Researcher: The target is a TRAM domain-containing protein from an Armatimonadota bacterium: MSYTTLNYSKGDEIDVKIDRPGLGMDEGIAHLDDNTMVVVVGAGDRVGETVHAVITGRLQTSLGDSFMASLKP

The starting antibody Fv, with each chain numbered sequentially, is: VH: QVQLQQSGAELVRPGTSVKVSCKASGYSFTYLIIEWIKQRPGQGLEWIGVIRSKKGKTNYNEKFRVKATLTADKSSSTAYMQLSSLTSDDSAVYFCARGSGQYWGQGTLVTVSA VL: DIVMTQAAPSVPVTPGESVSISCRSSKSQYNPEEGDMVFWFLQRPGQSPQVLIYRVSLLESGVPDRFSGSGSGTAFTLRISRVEAEDVGVYYCMQISKGLQTFGSGTRLEIK

Folding the sequences together gives this model.
Amino acid sequence: MSYTTLNYSKGDEIDVKIDRPGLGMDEGIAHLDDNTMVVVVGAGDRVGETVHAVITGRLQTSLGDSFMASLKP
Amino acid sequence: QVQLQQSGAELVRPGTSVKVSCKASGYSFTYLIIEWIKQRPGQGLEWIGVIRSKKGKTNYNEKFRVKATLTADKSSSTAYMQLSSLTSDDSAVYFCARGSGQYWGQGTLVTVSA
Amino acid sequence: DIVMTQAAPSVPVTPGESVSISCRSSKSQYNPEEGDMVFWFLQRPGQSPQVLIYRVSLLESGVPDRFSGSGSGTAFTLRISRVEAEDVGVYYCMQISKGLQTFGSGTRLEIK
């Protein structure tokens, strides 16, 4: 099973499990079903939790495309 | 909207302490994570440190490790910064922030005057 | 300790021109997984700072696309095309490493 990055745009909502803290002060790292990384702002202390978030942009790194997202209330 | 509301301006004497507060409202985070930043008049921004309410964990810029003490009260969604042994070098606006600068308080002016 | 250097303390600009503001890190910010942790802020006169750009190149919501960021490793650039009067203020770069943040010294954008 595979996904494409065309399935997600700025403003799309996702539910993801936070796997580890991110490098930002209040960030959690999650992964989509195709293992694409998502950096979730507001989830820095939420490791192990499933959160609802909104995609805010793409993040290009040497390892490939990822997403930035923010927690949704 | 997420808002960080800081306590009002302080006029204090050298050698005393002052405590500045930063209350988060608008969007309820499970845990309070607040950073503090100093700006002297006409000067740049200096990061002081961060407080995380979940375990009371702090991380400080070494320059401020003795000067500043950061605490948080999760039940009131309020973070605090206490500055000790005040001198004129401590006169500045102090900001609180969250999310690596995604949200900023309005600043608290601290003036240390004899 | 990481130092973020903004070599130009001020940059005069004519409205409508483009300008670039540089920032150098004393240690590489290269991060192949999460990206380089470099951010840009604007502080307008009398206001709190506001984030413009996350992680080198990602614009904050509501920031005009005439702002852009680039760079990798130790050298980072904020570009402002078609500068407007409302762009006046001090621009700071900032990095995050090992749970600590460091701001650059700031570059004041002035209309000449």
């Amino acid at each position: 099973m595979s996904y494409t990055t065309l399935n997600y745009s700025k403003g799309d909502e996702i539910d993801v499990k936070i796997d580890r803290p991110g490098l930002g002060m209040d960030e959690g790292i999650a992964h989509l079903d195709d293992n694409t990384m998502v950096v979730v702002v507001g989830a820095g202390d939420r490791v192990g939790e499933t959160v609802h978030a909104v995609i805010t942009g793409r993040l290009q790194t040497s390892l490939g495309d990822s997403f930035m997202a923010s927690l949704k209330p | 909207q997420v808002q960080l509301q800081q306590s009002g301006a302080e006029l204090v004497r050298p050698g005393t302490s002052v405590k500045v507060s930063c209350k988060a409202s608008g969007y309820s985070f499970t845990y309070l994570i607040i950073e503090w930043i100093k700006q002297r008049p006409g000067q740049g921004l200096e990061w002081i440190g961060v407080i995380r309410s979940k375990k009371g964990k702090t991380n400080y810029n070494e320059k401020f490790r003795v000067k500043a003490t950061l605490t948080a009260d999760k039940s009131s969604s309020t973070a605090y910064m206490q500055l000790s042994s005040l001198t004129s070098d401590d006169s500045a606006v102090y900001f609180c922030a969250r999310g690596s600068g995604q949200y900023w308080g309005q600043g608290t002016l601290v003036t240390v005057s004899a | 300790d990481i130092v973020m250097t903004q070599a130009a303390p001020s940059v005069p600009v004519t409205p409508g021109e483009s300008v670039s503001i540089s920032c150098r890190s004393s240690k590489s910010q290269y991060n192949p997984e999460e990206g380089d942790m470099v951010f840009w802020f604007l502080q307008r006169p009398g206001q709190s700072p506001q984030v413009l750009i996350y992680r080198v190149s990602l614009l904050e919501s509501g920031v005009p696309d005439r702002f852009s960021g680039s760079g990798s490793g130790t050298a980072f650039t904020l570009r402002i095309s078609r500068v407007e009067a409302e762009d006046v203020g001090v621009y700071y770069c900032m990095q995050i490493s090992k749970g600590l943040q460091t701001f650059g010294s700031g570059t004041r954008l002035e209309i000449k």

Modeller: All structures and effects on binding here are computed estimates, and none has been tested by experiment.

Researcher: What does light L100→T do in CDR-L3?

Modeller: Predicted binding is essentially unchanged. Leucine only grazes target M25, and the smaller, more polar threonine does the same, so little seems to depend on this contact. The starting design stays.

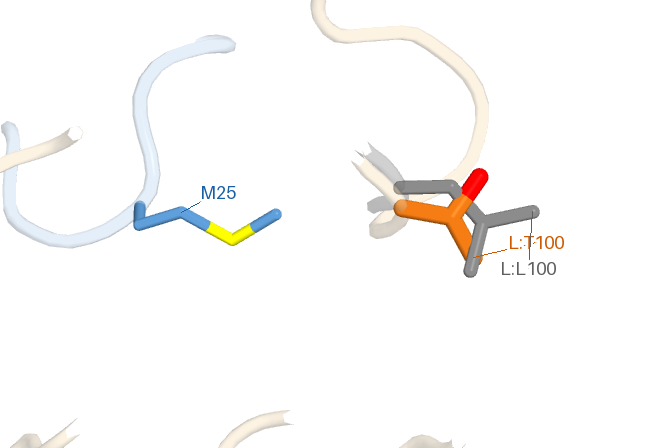
Light L100→T beside target M25, with the old side chain gray, the new one orange and target residues blue. Here and below, any dashes link polar atoms that lie close in one sampled model; the text counts only contacts that most of the models share.

Researcher: And heavy Y31→P, in CDR-H1?

Modeller: Computed binding goes down sharply, so tyrosine stays. Both residues rest against target D45, and that contact alone doesn't explain the drop. Proline lacks the broad aromatic ring and restricts the backbone, which may distort the loop.

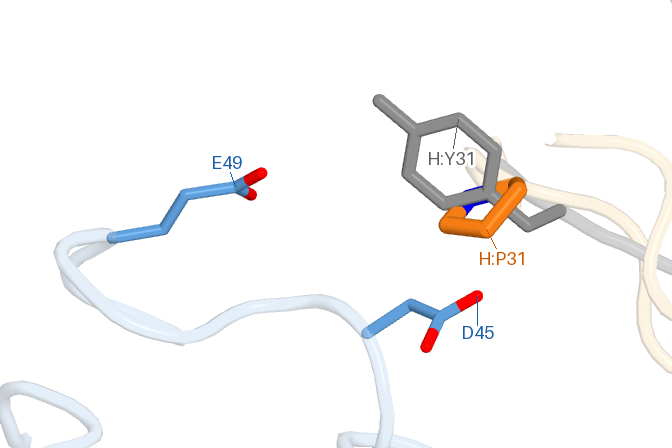
Heavy Y31→P with target D45 and E49.

Researcher: What about a larger side chain in CDR-L2, light L58→W?

Modeller: It leaves predicted binding about the same. Leucine lies against target M68, while tryptophan also reaches target T56 and G57. There is room for a large ring, but the extra coverage brings no clear benefit and the mutation isn't kept.

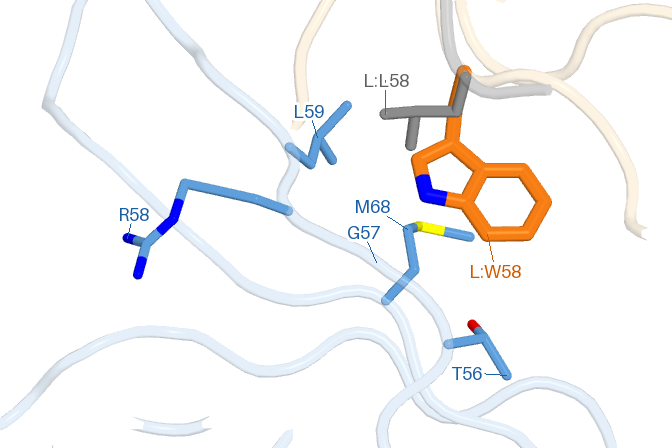
Light L58→W with target T56, G57 and M68.

Researcher: Suppose heavy Y27→V, heavy I33→N and light R55→L come together.

Modeller: Predicted binding is greatly reduced, and the candidate is dropped. In the starting design, heavy Y27 touches target P73, and heavy I33 sits against target D26 and D45. Light R55 forms a salt bridge with target E27 and lies along target V39, L59 and M68. Leucine cannot supply that charge, but the candidate has no reliable modelled pose, and the three effects can't be separated.

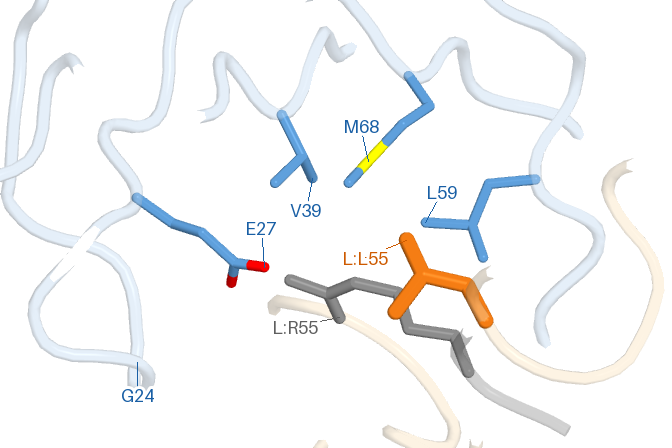
Light R55→L with target E27, V39, L59 and M68.

Researcher: How does heavy I33→L fare alone?

Modeller: Computed binding goes down. Isoleucine contacts both target D26 and D45, whereas leucine keeps only D26. The two are the same size but branch at different carbons, so shape probably matters at this CDR-H1 position. Isoleucine stays.

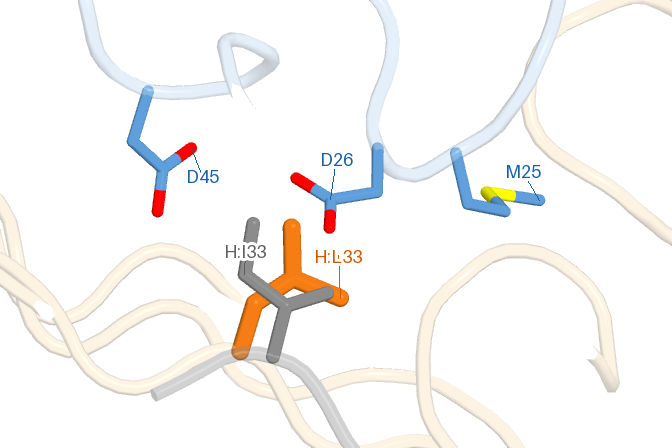
Heavy I33→L with target M25, D26 and D45.

Researcher: What happens with light S97→A, in CDR-L3?

Modeller: Predicted binding is improved, making this the best design so far. Neither residue has a steady contact with the target, and the differences appear in CDR-L1. Light N31 now rests on target L23 and light P32 on target L63. Light Y30 shifts its hydrogen bond to the backbone of target S62, while light E34 loses touch with target M37. Removing the hydroxyl may let the neighbouring loop settle differently, though that is an inference.

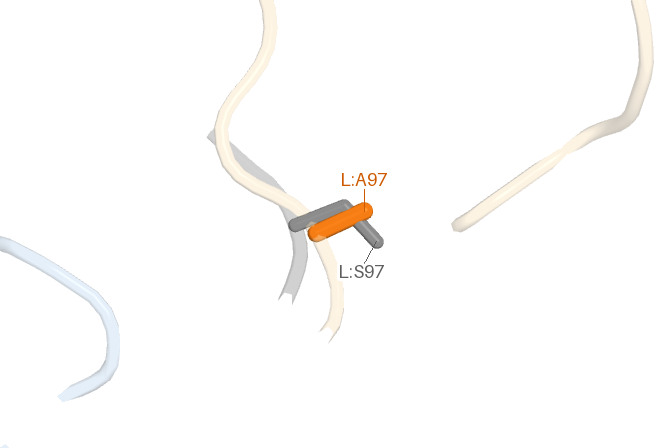
Light S97→A, with no target residue close enough to be drawn.

Researcher: With alanine in place, what about heavy G99→S, heavy S100→D and light Q101→M?

Modeller: The pose shifts and computed binding falls steeply, so none is kept. Heavy S100 hydrogen-bonds to the backbone of target M25, light Q101 leans on that methionine, and heavy G99 grazes target D26. Afterwards, heavy D100 only brushes target R20, light M101 brushes target S62, and heavy S99 has no lasting contact. Heavy E35 also leaves target M25, and heavy R52 loses its salt bridge to target D45. Adding negative charge near an acidic loop could contribute, but no mutation is isolated.

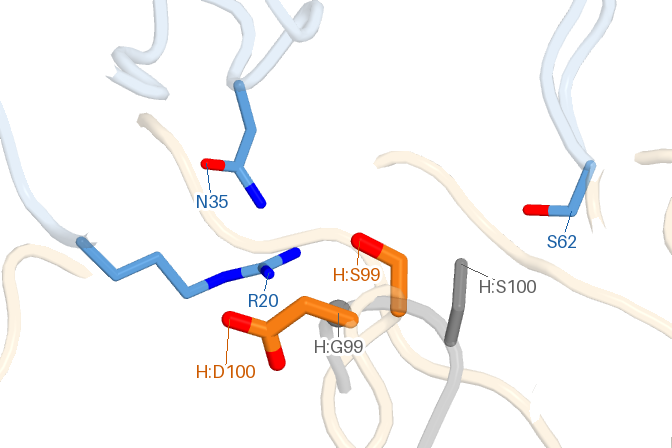
Heavy S100→D and G99→S with target R20, N35 and S62, the old binder laid onto the new pose.

Researcher: And heavy S28→N, heavy G99→K and light G99→I?

Modeller: Predicted binding is reduced, and this candidate is set aside. Heavy position 28 makes no steady contact either way. Heavy K99 merely grazes target D26, as glycine does, with no salt bridge, and light I99 gives up a faint contact with target M25. Heavy E35 and W47 lose their packing on that methionine, although heavy V50 gains some. Replacing two glycines with bulky residues may disturb the pocket around it.

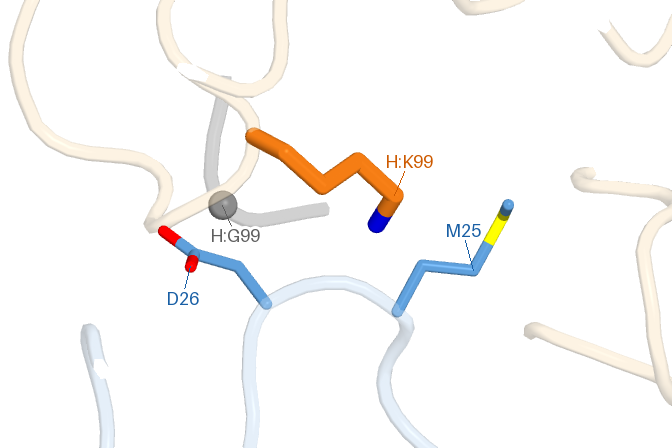
Heavy G99→K with target M25 and D26.

Researcher: What does a charge reversal in CDR-L1 do, light E34→K?

Modeller: It causes a large drop in computed binding, with no dependable pose, so glutamate stays. Light E34 fits against target G22, L23 and I29 and hydrogen-bonds to the L23 backbone. Nearby target E27 might seem to invite a positive charge, but target R20 is also close. Lysine probably clashes with that arginine's charge and cannot accept a backbone hydrogen bond as glutamate can.

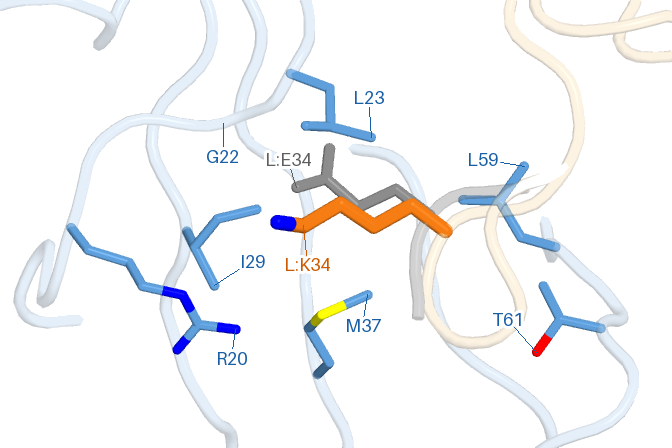
Light E34→K with target R20, G22, L23 and I29.

Researcher: What about light Y30→N in the same loop?

Modeller: Predicted binding hardly changes, and the mutation isn't adopted. Tyrosine touches target S62 and hydrogen-bonds to its backbone, while asparagine makes no steady contact. However, the backbone of light P32 picks up a hydrogen bond to target S62, and light E34 regains target M37, which may compensate.

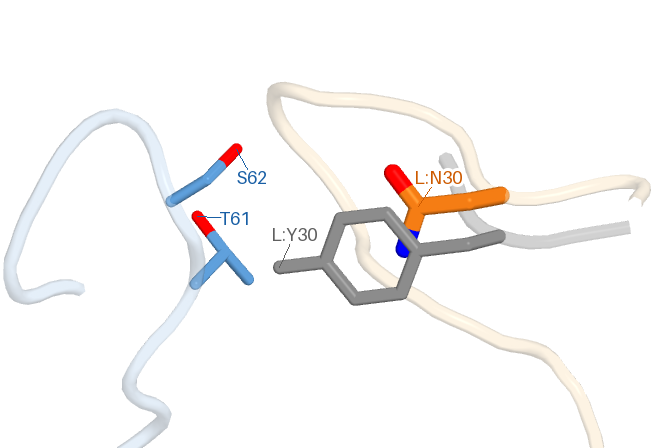
Light Y30→N with target T61 and S62.

Researcher: How do light M37→V, L58→F and Q101→G do together?

Modeller: Computed binding goes up, and all three carry forward in the best design so far. Light V37 keeps methionine's contact with target L23. Light F58 extends beyond target M68 to G57, R58 and L59, a strand surface that could suit a flat ring. Light G101 only grazes target M25, which glutamine packs against, but heavy V50 now meets that methionine. Light Y54 gains a hydrogen bond to target T56, while heavy T30 and S100 lose theirs to target R46 and M25. The credit belongs to the combination, especially as wider coverage by tryptophan at light 58 gives no gain alone.

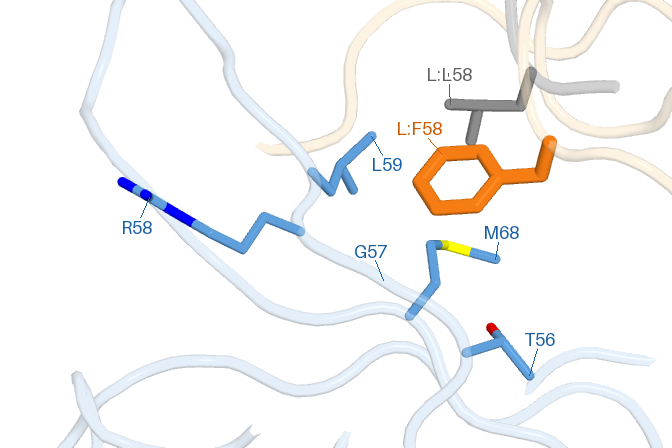
Light L58→F with target G57, R58, L59 and M68.

Researcher: From there, what does light E33→D do?

Modeller: Predicted binding is about the same. The shorter aspartate loses glutamate's salt bridge with target R20 and its contact with target M37, but its backbone still hydrogen-bonds to target T61. That salt bridge appears dispensable, perhaps because light E34 also pairs with the arginine in the best design so far. Glutamate is retained.

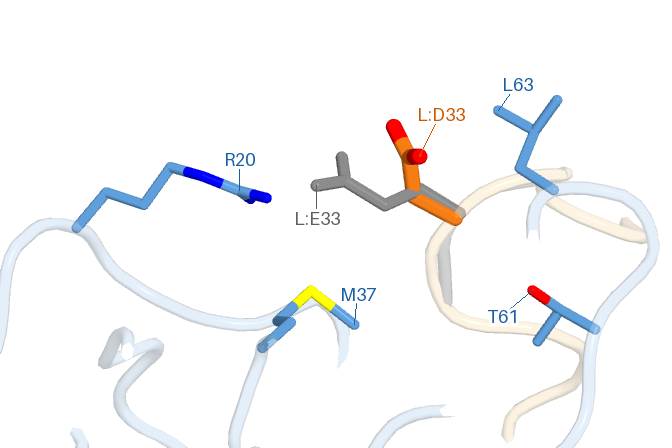
Light E33→D with target R20, M37 and T61.

Researcher: And heavy S28→D with light Q29→M and light F58→I?

Modeller: Computed binding holds roughly level, so nothing carries forward. Neither heavy 28 nor light 29 engages the target steadily, before or after. Light I58 keeps target G57 and M68 and trades R58 and L59 for T56. Heavy Y27 and Y31 gain contacts with target R46, while heavy I33 loses target G44. In this combination, light 58 manages without an aromatic ring.

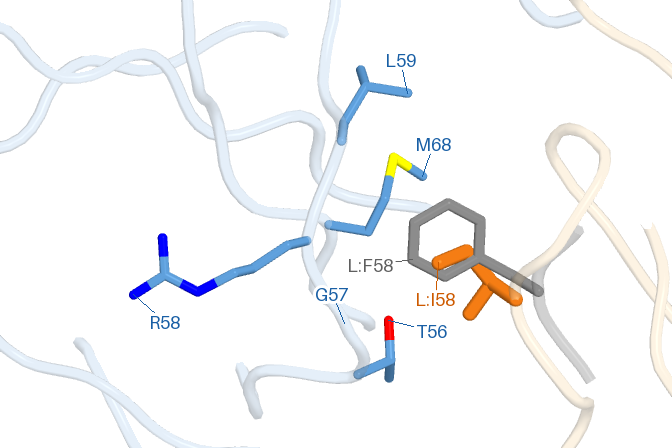
Light F58→I with target T56, G57, R58, L59 and M68.

Researcher: What about heavy S28→L on its own?

Modeller: There is no real change in predicted binding, and serine stays. Serine has no steady partner, whereas leucine reaches target L71 and P73 and its backbone hydrogen-bonds to target R46. These contacts may be too peripheral to add much.

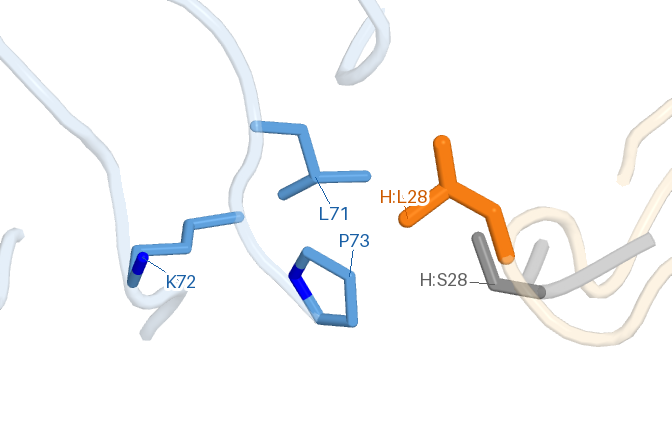
Heavy S28→L with target L71, K72 and P73.

Researcher: Suppose we take heavy E35→Y, heavy R52→N and light F58→S.

Modeller: Predicted binding is severely reduced, and the candidate is discarded. No trustworthy pose emerges, so only the old contacts are known. Heavy E35 borders target M25, heavy R52 bonds to the M25 backbone and forms a salt bridge with target D45, and light F58 covers the patch around target M68. Crowding the methionine, removing the positive charge and shrinking the hydrophobic cover could each contribute.

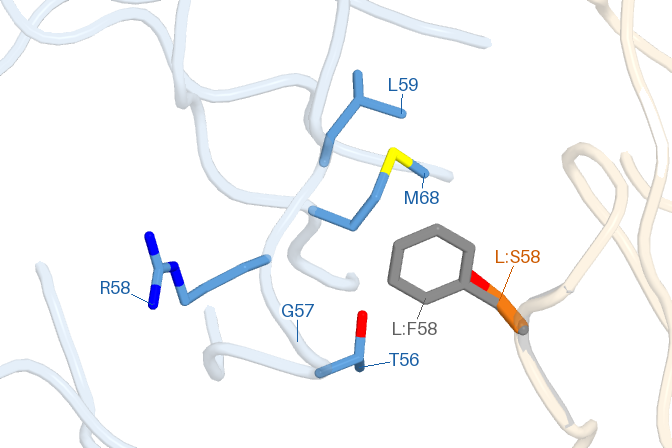
Light F58→S with target G57, R58, L59 and M68, the variant laid onto the earlier design's pose.

Researcher: What of heavy K54→S, light E34→F and light F58→I?

Modeller: Computed binding goes down, so these aren't kept. Heavy S54 still hydrogen-bonds to target D45, but lacks lysine's charge and packing. Light F34 keeps contact with target L23, I29 and M37, yet loses the salt bridge to target R20 and the bond to the L23 backbone. Light I58 again touches target T56, G57 and M68. Since it also appears in a neutral candidate, the other two mutations are the likelier causes.

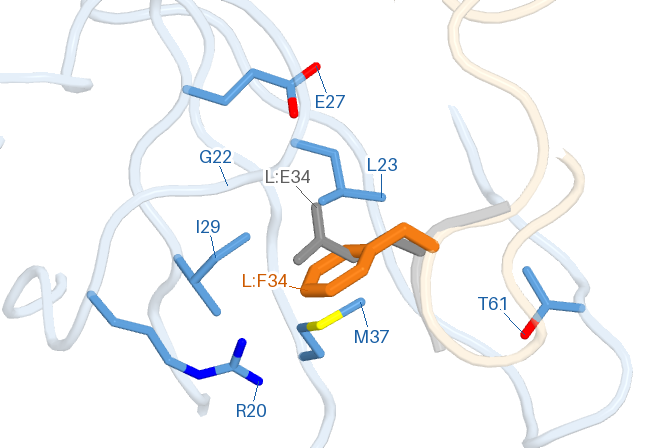
Light E34→F with target R20, L23, I29 and M37.

Researcher: And heavy L32→H, light Y30→Q and light V37→R?

Modeller: Predicted binding is much reduced, and the best design so far stands. Heavy L32 only skims target D45, while histidine hydrogen-bonds to target D26 and touches G42. Light Q30 loses tyrosine's bond to target S62, and light R37 reaches target G24 as well as L23. Meanwhile, heavy Y31 and I33 both lose target D45. That loss, or a charge placed against the nonpolar target L23, may outweigh the new contacts, but the cause isn't isolated.

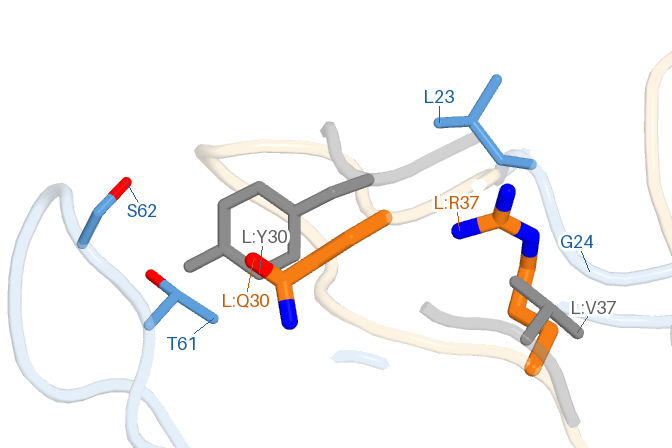
Light V37→R and Y30→Q with target L23, G24, T61 and S62.

Researcher: Which design is best overall?

Modeller: The one carrying light S97→A, M37→V, L58→F and Q101→G. Its predicted binding is greatly improved over the start, and its interface is modelled with confidence. Its sequence is: VH: QVQLQQSGAELVRPGTSVKVSCKASGYSFTYLIIEWIKQRPGQGLEWIGVIRSKKGKTNYNEKFRVKATLTADKSSSTAYMQLSSLTSDDSAVYFCARGSGQYWGQGTLVTVSA VL: DIVMTQAAPSVPVTPGESVSISCRSSKSQYNPEEGDVVFWFLQRPGQSPQVLIYRVSFLESGVPDRFSGSGSGTAFTLRISRVEAEDVGVYYCMQIAKGLGTFGSGTRLEIK

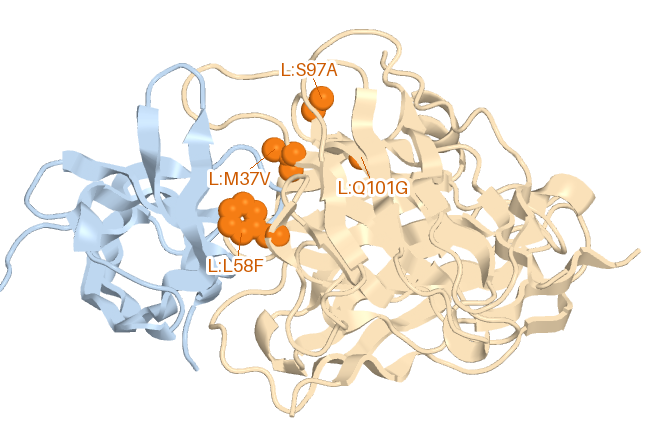
The final complex, with the target pale blue, the binder pale orange and side chains that differ from the start as orange spheres.

Researcher: So what does this target want from a binder?

Modeller: The predictions favor a close fit around the target loop from G22 to D26. Heavy E35, W47 and V50 and light I96 surround target M25, while light N31 and the nonpolar V37 meet target L23.

They also favor matched charges: heavy R52 and K54 at target D45, heavy R98 at target D26, and light R55 at target E27, though none of these is changed alone. Single mutations give firmer support for tyrosine at heavy 31, isoleucine at heavy 33, and glutamate at light 34, facing target R20 and the L23 backbone.

Light 58 accommodates several hydrophobic side chains over target M68, and small residues at light 97 and 101 feature in the improved designs. Heavy 28 and light 30, 33 and 100 tolerate some change.

The predictions argue against proline at heavy 31, leucine at heavy 33 and lysine at light 34. More tentatively, they discourage crowding target M25, putting a charge at light 37, or removing the arginines that pair with the target's acidic residues.